Nanobody edits against a DUF4242 domain-containing protein

The target is a DUF4242 domain-containing protein from Candidatus Pelagibacterales.

Target sequence: MKNYMVTHTFKSKEAKAKMIEVTGSMSMEDMTKAMTSENAKCQMSWSTPGDNLTMYCWWKGTDPDAINKQLESMNDFYEPHKFVECTDDIIDFNA

Starting nanobody, numbered sequentially along the chain: DVQLQASGGGSVQAGGSLRLSCVASQNVEDFFELGWYRQVPGSQRERVALILGGYTKYAGSVEGRFTISRDNAKNSIYLQMNNLKPEDSAVYYCRARNTGDYWGQGTQVTVSS

This is the structural model for those sequences.
């Protein structure tokens, strides 16, 4: 499992609004299941405010294709995701 | 172990209707995603309909004609297929996802012109 910083970009503000509606209908347990498999697991997710179309997520995954497959049901709302592989050297200033 | 049992396929003339059923071996509420897919020989399996949390989505080719639903009391998901076309002929598979990924055995739909 490798670390990826992943940029998710909504296709439009209408797509962002729809995703907010979809995720708002899900429990945290269901959201966790949607973001977790043997080959991909979201660690943290940051949304941007207002009409900004960008989300930033830290994923652990075997490769970008595994993360894309994990998100297959949601990918219609996004432009192609951008993946930046990161090292395992994580500095947590709050630890 | 999760088992999905699909049924309700058959032969119908164009313009007709069918209702597919899929019974799960556990509560369908345990899955964040429920869906129906179809496959013709030689092609990749394509998504037809999806329930994701409280949201439903359809392939463009079936929107307005097909309806996915679930009945939590019967641990079942359904696909109501109206105004069927020969292009809808395929094996239809139900799918359920949680941390695992589970598929039904398929049910054949044949639409004759």
């Amino acid at each position: 499992m490798k670390n990826y910083m992943v940029t998710h970009t909504f296709k439009s503000k209408e797509a962002k609004a729809k995703m907010i509606e979809v995720t708002g209908s899900m429990s945290m347990e269901d959201m966790t299941k949607a973001m977790t498999s043997e080959n991909a697991k979201c660690q943290m997710s940051w949304s941007t405010p207002g009409d900004n179309l960008t989300m930033y997520c830290w994923w652990k995954g075997t490769d970008p294709d595994a993360i894309n497959k994990q998100l297959e049901s949601m990918n219609d709302f996004y432009e192609p995701h951008k993946f930046v592989e990161c090292t395992d050297d994580i500095i947590d200033f709050n630890a | 172990d999760v088992q999905l049992q699909a049924s309700g396929g058959g032969s119908v003339q164009a313009g007709g209707s069918l209702r597919l059923s899929c019974v799960a071996s556990q509560n369908v509420e345990d899955f964040f995603e429920l869906g129906w897919y179809r496959q013709v020989p030689g092609s990749q399996r394509e998504r037809v309909a999806l329930i994701l949390g409280g949201y439903t989505k359809y392939a463009g080719s079936v929107e307005g004609r097909f309806t996915i639903s679930r009945d939590n009391a019967k641990n079942s998901i359904y696909l109501q297929m109206n105004n069927l076309k020969p292009e809808d002929s395929a094996v239809y598979y139900c799918r359920a996802r949680n941390t695992g990924d589970y598929w039904g055995q398929g049910t054949q739909v044949t639409v004759s012109s």

Every structure and binding effect here comes from computer prediction rather than measurement.

Round 1. Problem: The template, or best design so far, is the starting nanobody. Its CDR1 Glu33 hydrogen-bonds to target Ser73, while CDR3 Arg97 bonds to the target's Gln70 backbone and forms a salt bridge with Glu72. Summarise the predicted binding consequence of p.Glu33Leu with p.Arg97Tyr. Solution: Greatly reduced binding. The model cannot place the variant reliably. Losing polar partners for this target helix may be responsible, though neither edit is isolated.

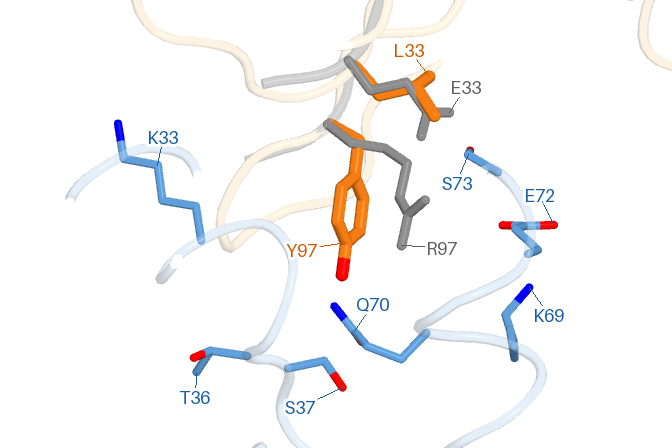
Edits p.Glu33Leu and p.Arg97Tyr, laid onto the template's pose near target Gln70, Glu72 and Ser73, with old side chains gray, new ones orange and target residues blue. In every panel, a dashed line is a polar contact in that particular model; the text follows the consensus of the predictions, so the two can differ.

Round 2. Problem: CDR1 Phe32 rests against target Met26, Asp30, Lys33 and Ala34. Could p.Phe32Asp weaken the predicted interaction? Solution: Yes, it likely weakens it greatly, and no dependable pose emerges. Aspartate probably sacrifices hydrophobic packing while bringing negative charge near target Asp30.

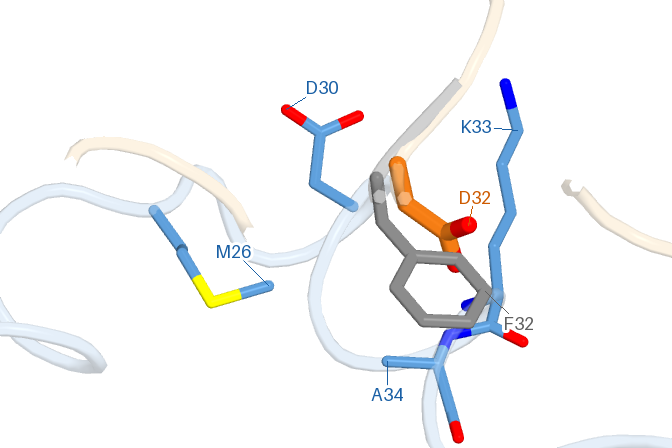
Edit p.Phe32Asp with target Met26, Asp30, Lys33 and Ala34.

Round 3. Problem: Phe32 covers that same patch, and CDR2 Tyr55 lies against target Lys18, Val22 and Phe77. Does p.Phe32Tyr with p.Tyr55Arg weaken predicted binding? Solution: Yes, severely, leaving the pose uncertain. A hydroxyl near target Met26 or a positive charge near target Lys18 could be costly; their effects cannot be separated.

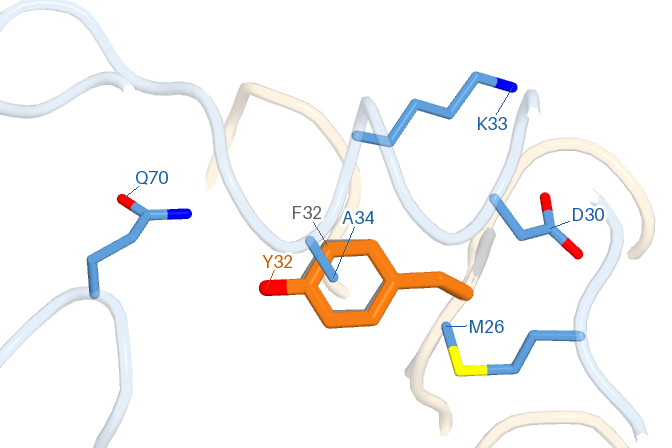
Edit p.Phe32Tyr with target Met26, Asp30, Lys33 and Ala34.

Round 4. Problem: CDR2 Gly53 just grazes target Ser25 and Met26. Summarise the expected effect of p.Gly53Leu. Solution: Much weaker predicted binding, with no trustworthy pose. The loop may need glycine's unusual backbone freedom, or have little room for any side chain.

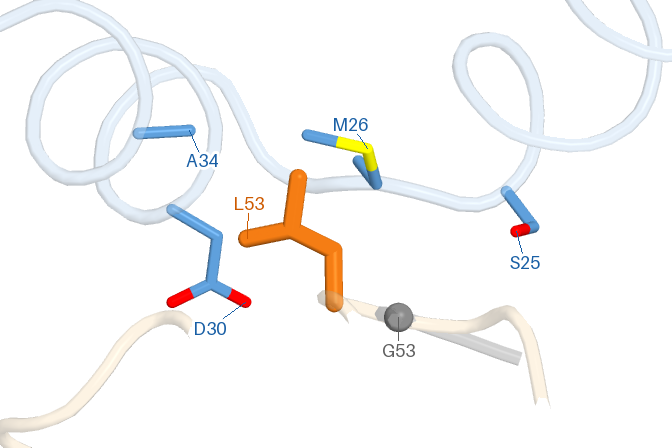
Edit p.Gly53Leu with target Ser25 and Met26.

Round 5. Problem: CDR3 Asn98 lightly brushes target Lys33. Could p.Asn98Lys weaken the modelled interaction? Solution: Yes, it likely weakens it sharply. The variant finds no convincing placement, plausibly because the two lysines repel.

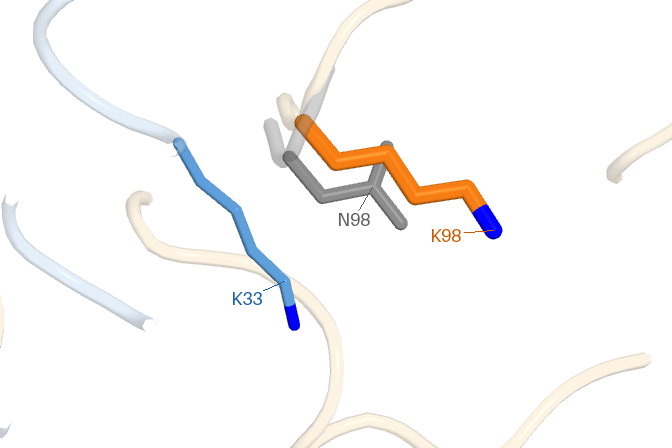
Edit p.Asn98Lys with target Lys33.

Round 6. Problem: Tyr55 contacts target Lys18, Val22 and Phe77, and CDR2 Lys57 forms a salt bridge with target Asp76. Does p.Tyr55Val with p.Lys57Phe weaken predicted binding? Solution: No, it strengthens it, and this becomes the template. Phe57 takes over the tyrosine's patch, Val55 sits against target Glu21 and Val22, and binder Leu52 gains target Met26. Together, the broader nonpolar cover seems to outweigh the lost salt bridge.

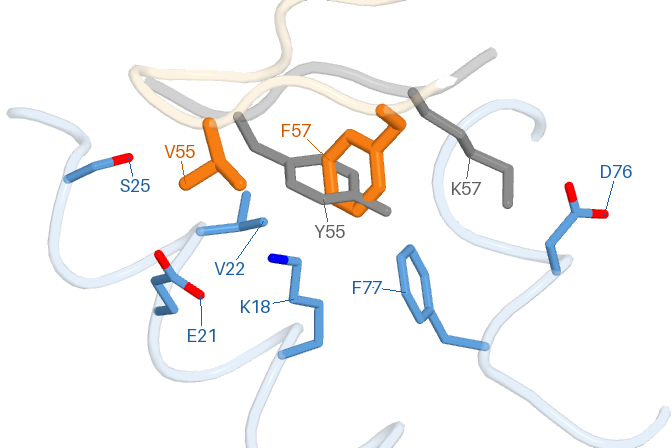
Edits p.Tyr55Val and p.Lys57Phe with target Lys18, Glu21, Val22, Asp76 and Phe77.

Round 7. Problem: CDR2 Gly54 makes a backbone hydrogen bond to target Ser25, and Asn98 skims target Lys33. Summarise the predicted consequence of p.Gly54Gln with p.Asn98Asp. Solution: Enhanced binding, so both edits join the template. Gln54 keeps the bond and adds packing against Ser25. Asp98 meets Lys33, where opposite charges may help, although no salt bridge appears. Binder Arg97 loses its bridge to target Glu72. Either edit could account for the gain.

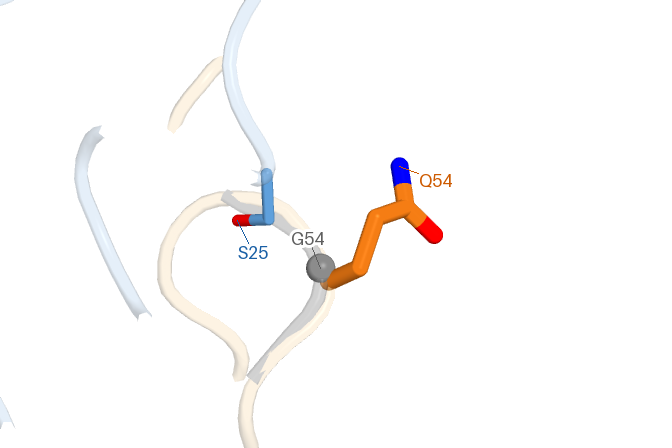
Edit p.Gly54Gln with target Ser25.

Round 8. Problem: CDR2 Leu52 nestles against target Val22, Met26 and Met74. Could p.Leu52Pro weaken the predicted interaction? Solution: Yes, it likely weakens it greatly. Pro52 loses Met26, binder Phe57 trades target Val22 for Met74, and binder Arg97 gains a bond to target Ser73. Proline's short, rigid ring may distort CDR2 and cover the methionines less well.

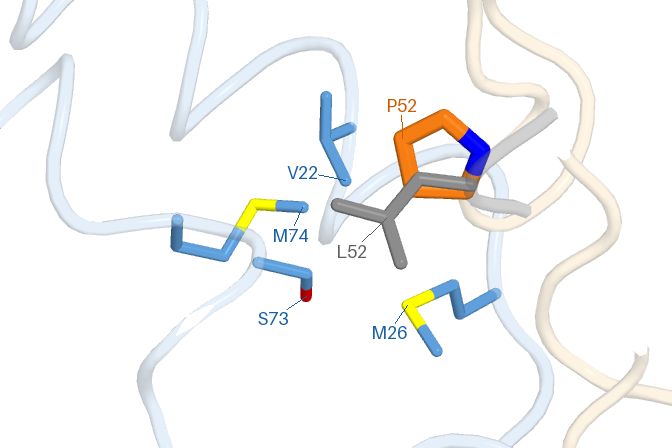
Edit p.Leu52Pro with target Val22, Met26 and Met74.

Round 9. Problem: CDR3 Arg95 forms a salt bridge with target Glu72. Does p.Arg95Asn weaken predicted binding? Solution: Yes, it does. Asn95 makes no lasting contact, probably lacking the reach and charge. Binder Arg97 bridges to Glu72 instead, apparently without fully compensating.

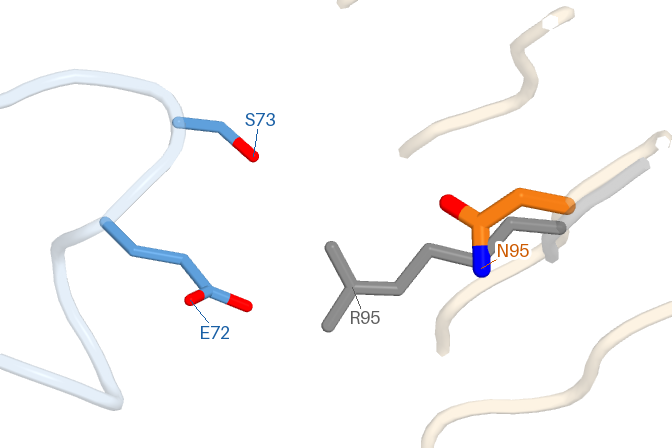
Edit p.Arg95Asn with target Glu72 and Ser73.

Round 10. Problem: Val55 touches target Glu21 and Val22, and Phe57 covers target Lys18, Val22 and Phe77. Summarise the predicted consequence of p.Val55Tyr with p.Phe57Arg. Solution: Reduced binding. Tyr55 keeps valine's partners. Arg57 bridges to target Asp76 and retains Phe77 but gives up Lys18 and Val22, while binder Thr99 loses target Lys33. The pair resembles the starting arrangement, again suggesting that ring packing at 57 beats a salt bridge.

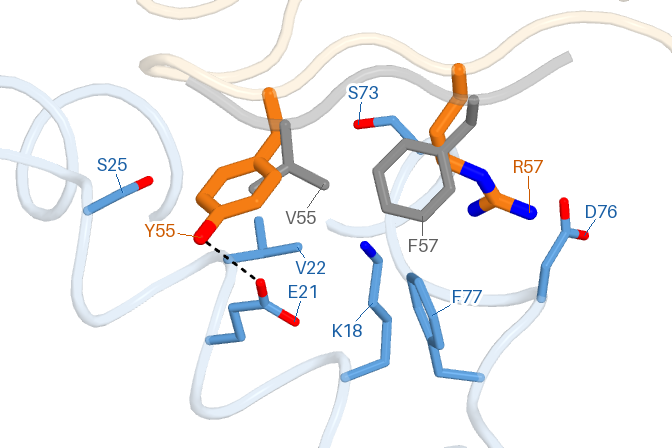
Edits p.Val55Tyr and p.Phe57Arg with target Lys18, Glu21, Val22, Asp76 and Phe77.

Round 11. Problem: Phe32 now contacts target Asp30, Lys33 and Ala34. Could p.Phe32Trp weaken the predicted interaction? Solution: Unlikely; it should strengthen it, and Trp32 enters the template. The larger ring keeps those partners and reaches target Met26 and Met74, probably filling the hydrophobic space more completely. Binder Leu52 loses target Val22 and Met26, while framework Arg47 gains a bond to the target's Glu72 backbone.

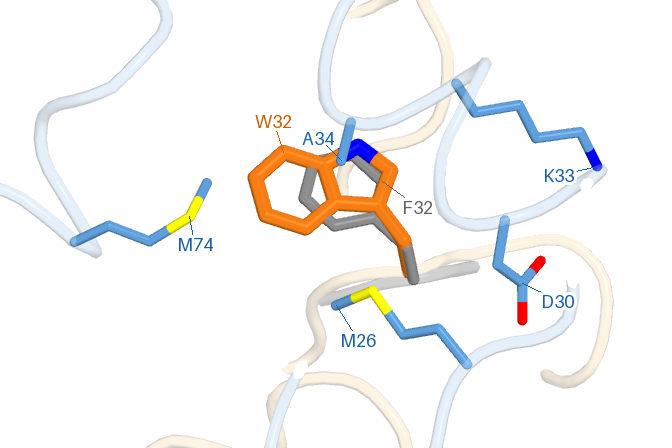
Edit p.Phe32Trp with target Met26, Asp30, Lys33, Ala34 and Met74.

Round 12. Problem: The binder's CDR1 Asp30 makes a backbone hydrogen bond to target Lys33, and Arg95 pairs with target Glu72. Does p.Asp30Glu with p.Arg95Gly weaken predicted binding? Solution: Yes, greatly. Glu30 preserves the bond, but Gly95 has no stable contact and binder Thr99 loses target Thr36. Binder Arg97 again picks up Glu72. Round 9 makes the missing arginine the likelier cause, and glycine may also loosen CDR3.

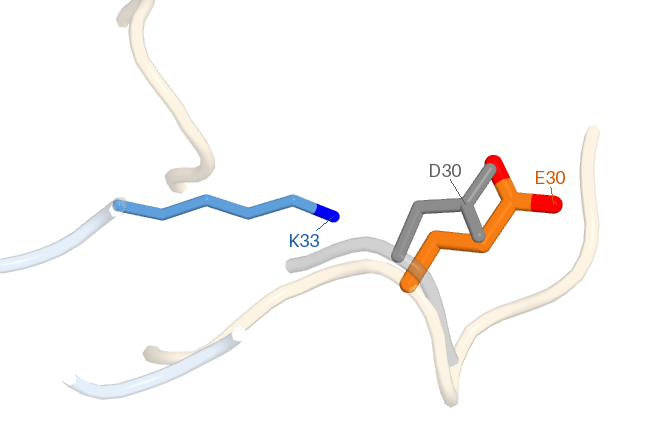
Edit p.Asp30Glu with target Lys33.

Round 13. Problem: CDR2 Leu50 scarcely reaches target Ser73, and Val55 lies against target Glu21 and Val22. Summarise the predicted consequence of p.Leu50Val with p.Val55Gln. Solution: Greatly reduced binding. Val50 drops out of contact, while Gln55 keeps both partners. Binder Arg47 shifts its backbone bond from target Glu72 to Ser73, and binder Asp30 and Thr99 lose target Lys33 and Thr36, respectively. These scattered changes do not clearly explain so large a drop.

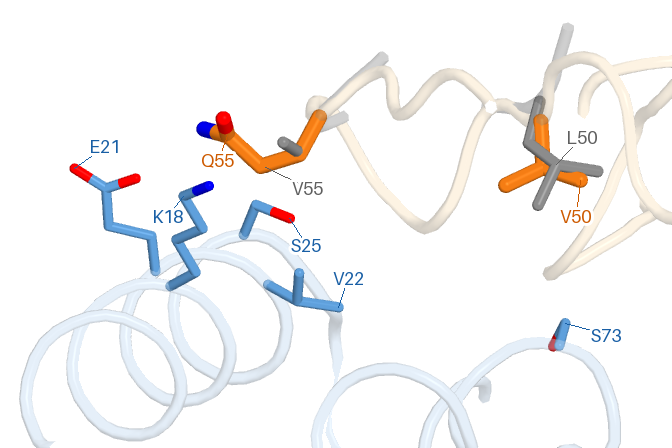
Edits p.Leu50Val and p.Val55Gln with target Glu21, Val22 and Ser73.

Round 14. Problem: Phe57 covers target Lys18, Val22 and Phe77, and Asp98 now only grazes target Lys33 and Thr36. Could p.Phe57Met with p.Asp98Trp weaken the predicted interaction? Solution: Yes, it likely weakens it. Met57 loses Val22. Trp98 leans on Lys33, but binder Asp30 and Thr99 lose that lysine, and Trp32 loses target Met74. Methionine may cover less than a ring, or tryptophan may crowd its neighbours.

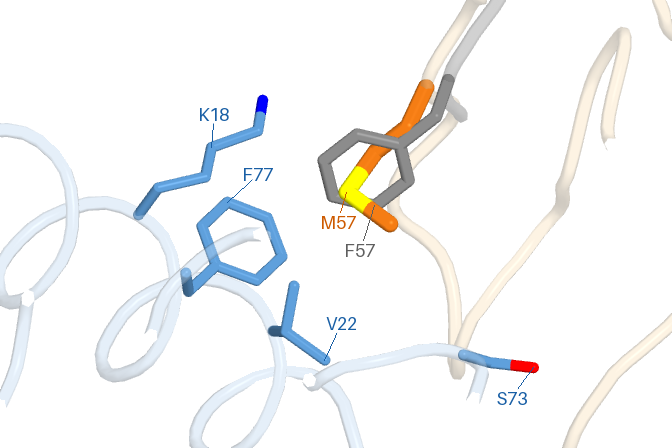
Edit p.Phe57Met with target Lys18, Val22 and Phe77.

Round 15. Problem: CDR1 Glu29 lightly touches target Asp30, and Gly53 skims target Ser25 and Met26. Does p.Glu29His with p.Gly53His weaken predicted binding? Solution: Yes, severely. His29 holds no contact. His53 packs against Ser25 and Met26 and hydrogen-bonds to the target's Ser25 backbone and Asp30, yet binder Gln54 loses Ser25 and Trp32 loses target Asp30. The new side chain at 53 may displace better contacts, though it is not tested alone.

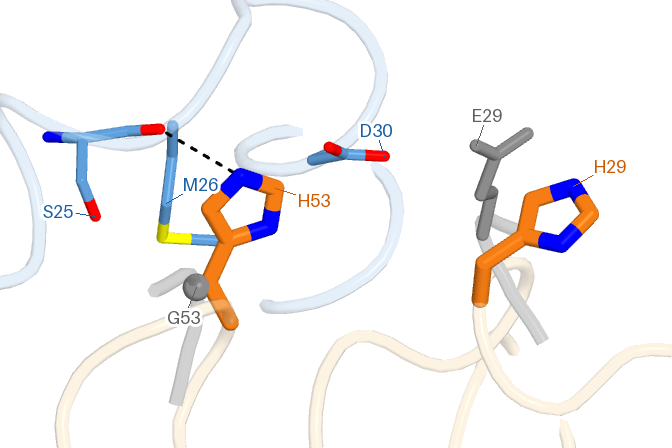
Edits p.Glu29His and p.Gly53His with target Ser25, Met26 and Asp30.

Round 16. Problem: Gly53 sits at the edge of target Ser25 and Met26, and Asp98 at the edge of target Lys33 and Thr36. Summarise the predicted consequence of p.Gly53Ser with p.Asp98Leu. Solution: Greatly reduced binding. Ser53 hydrogen-bonds to Ser25 and Leu98 meets Lys33, but binder Asp30 loses its bond and Trp32 loses target Asp30 and Lys33. Either edit might unsettle CDR1.

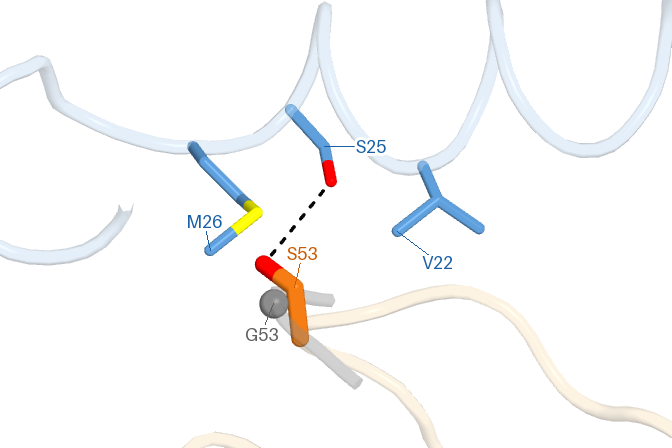
Edit p.Gly53Ser with target Val22, Ser25 and Met26.

Round 17. Problem: Binder Asp30 has its backbone bond to target Lys33, and Trp32 spans target Met26, Asp30, Lys33, Ala34 and Met74. Could p.Asp30Tyr with p.Trp32Gln weaken the predicted interaction? Solution: Yes, it likely weakens it. Tyr30 keeps the bond, while Gln32 loses both methionines. That lost hydrophobic packing is the probable cause, although the edits come together.

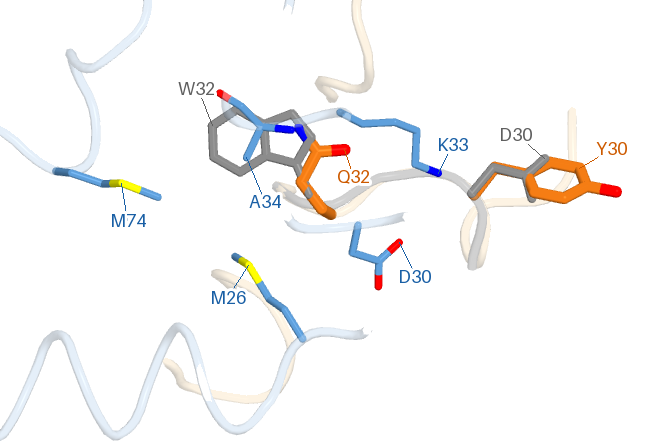
Edits p.Asp30Tyr and p.Trp32Gln with target Met26, Asp30, Lys33, Ala34 and Met74.

Round 18. Problem: Gly53 makes only glancing contact with target Ser25 and Met26. Does p.Gly53Ser alone weaken predicted binding? Solution: Yes, greatly. Ser53 bonds to the Ser25 backbone and touches Met26, but binder Gln54 loses its Ser25 bond and Arg47 its bond to target Glu72. Since even a small side chain suffices for a large loss, the loop's shape probably depends on glycine.

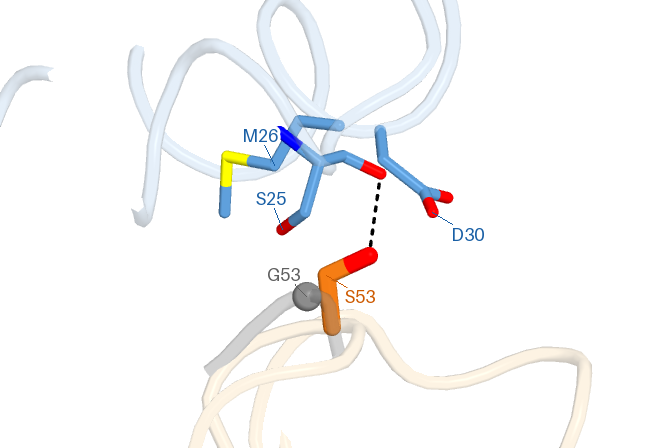
Edit p.Gly53Ser with target Ser25, Met26 and Asp30.

The best design is the template from round 11, carrying p.Phe32Trp, p.Gly54Gln, p.Tyr55Val, p.Lys57Phe and p.Asn98Asp. It has a confidently modelled interface and is predicted to bind far better than the start.

Final sequence: DVQLQASGGGSVQAGGSLRLSCVASQNVEDFWELGWYRQVPGSQRERVALILGQVTFYAGSVEGRFTISRDNAKNSIYLQMNNLKPEDSAVYYCRARDTGDYWGQGTQVTVSS

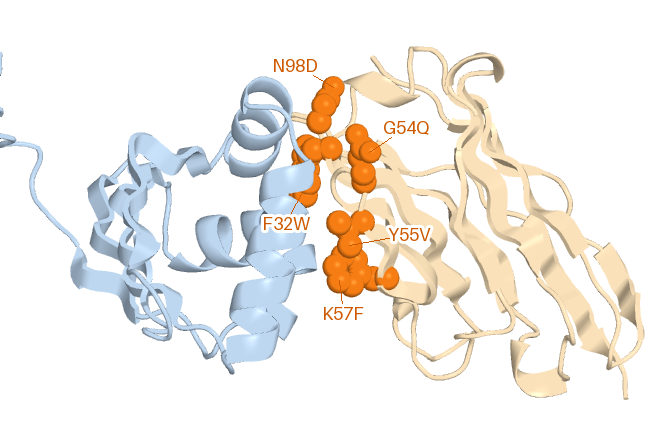
The whole final complex, with the target pale blue, the binder pale orange and side chains that differ from the start as orange spheres.

Against this largely helical site, the predictions favor two aromatic anchors: binder Trp32 reaching target Met26 and Met74, and binder Phe57, alongside Val55, covering target Lys18, Val22 and Phe77. Between them, they favor Leu52, Gly53 and a backbone bond from Gln54 to target Ser25.

The favored polar contacts include a long, positive Arg95 facing target Glu72. The best design also retains binder Glu33, Arg47 and Arg97 against target Ser73, Asp76 and the Gln70 backbone, respectively, though none is tested alone. Near target Lys33, aspartate at binder position 98 is acceptable.

The predictions argue against replacing binder Gly53, and against proline at 52, lysine at 98, short side chains at 95 and smaller polar ones at 32. They favor preserving the existing fit over new hydrogen bonds that cost neighbouring contacts.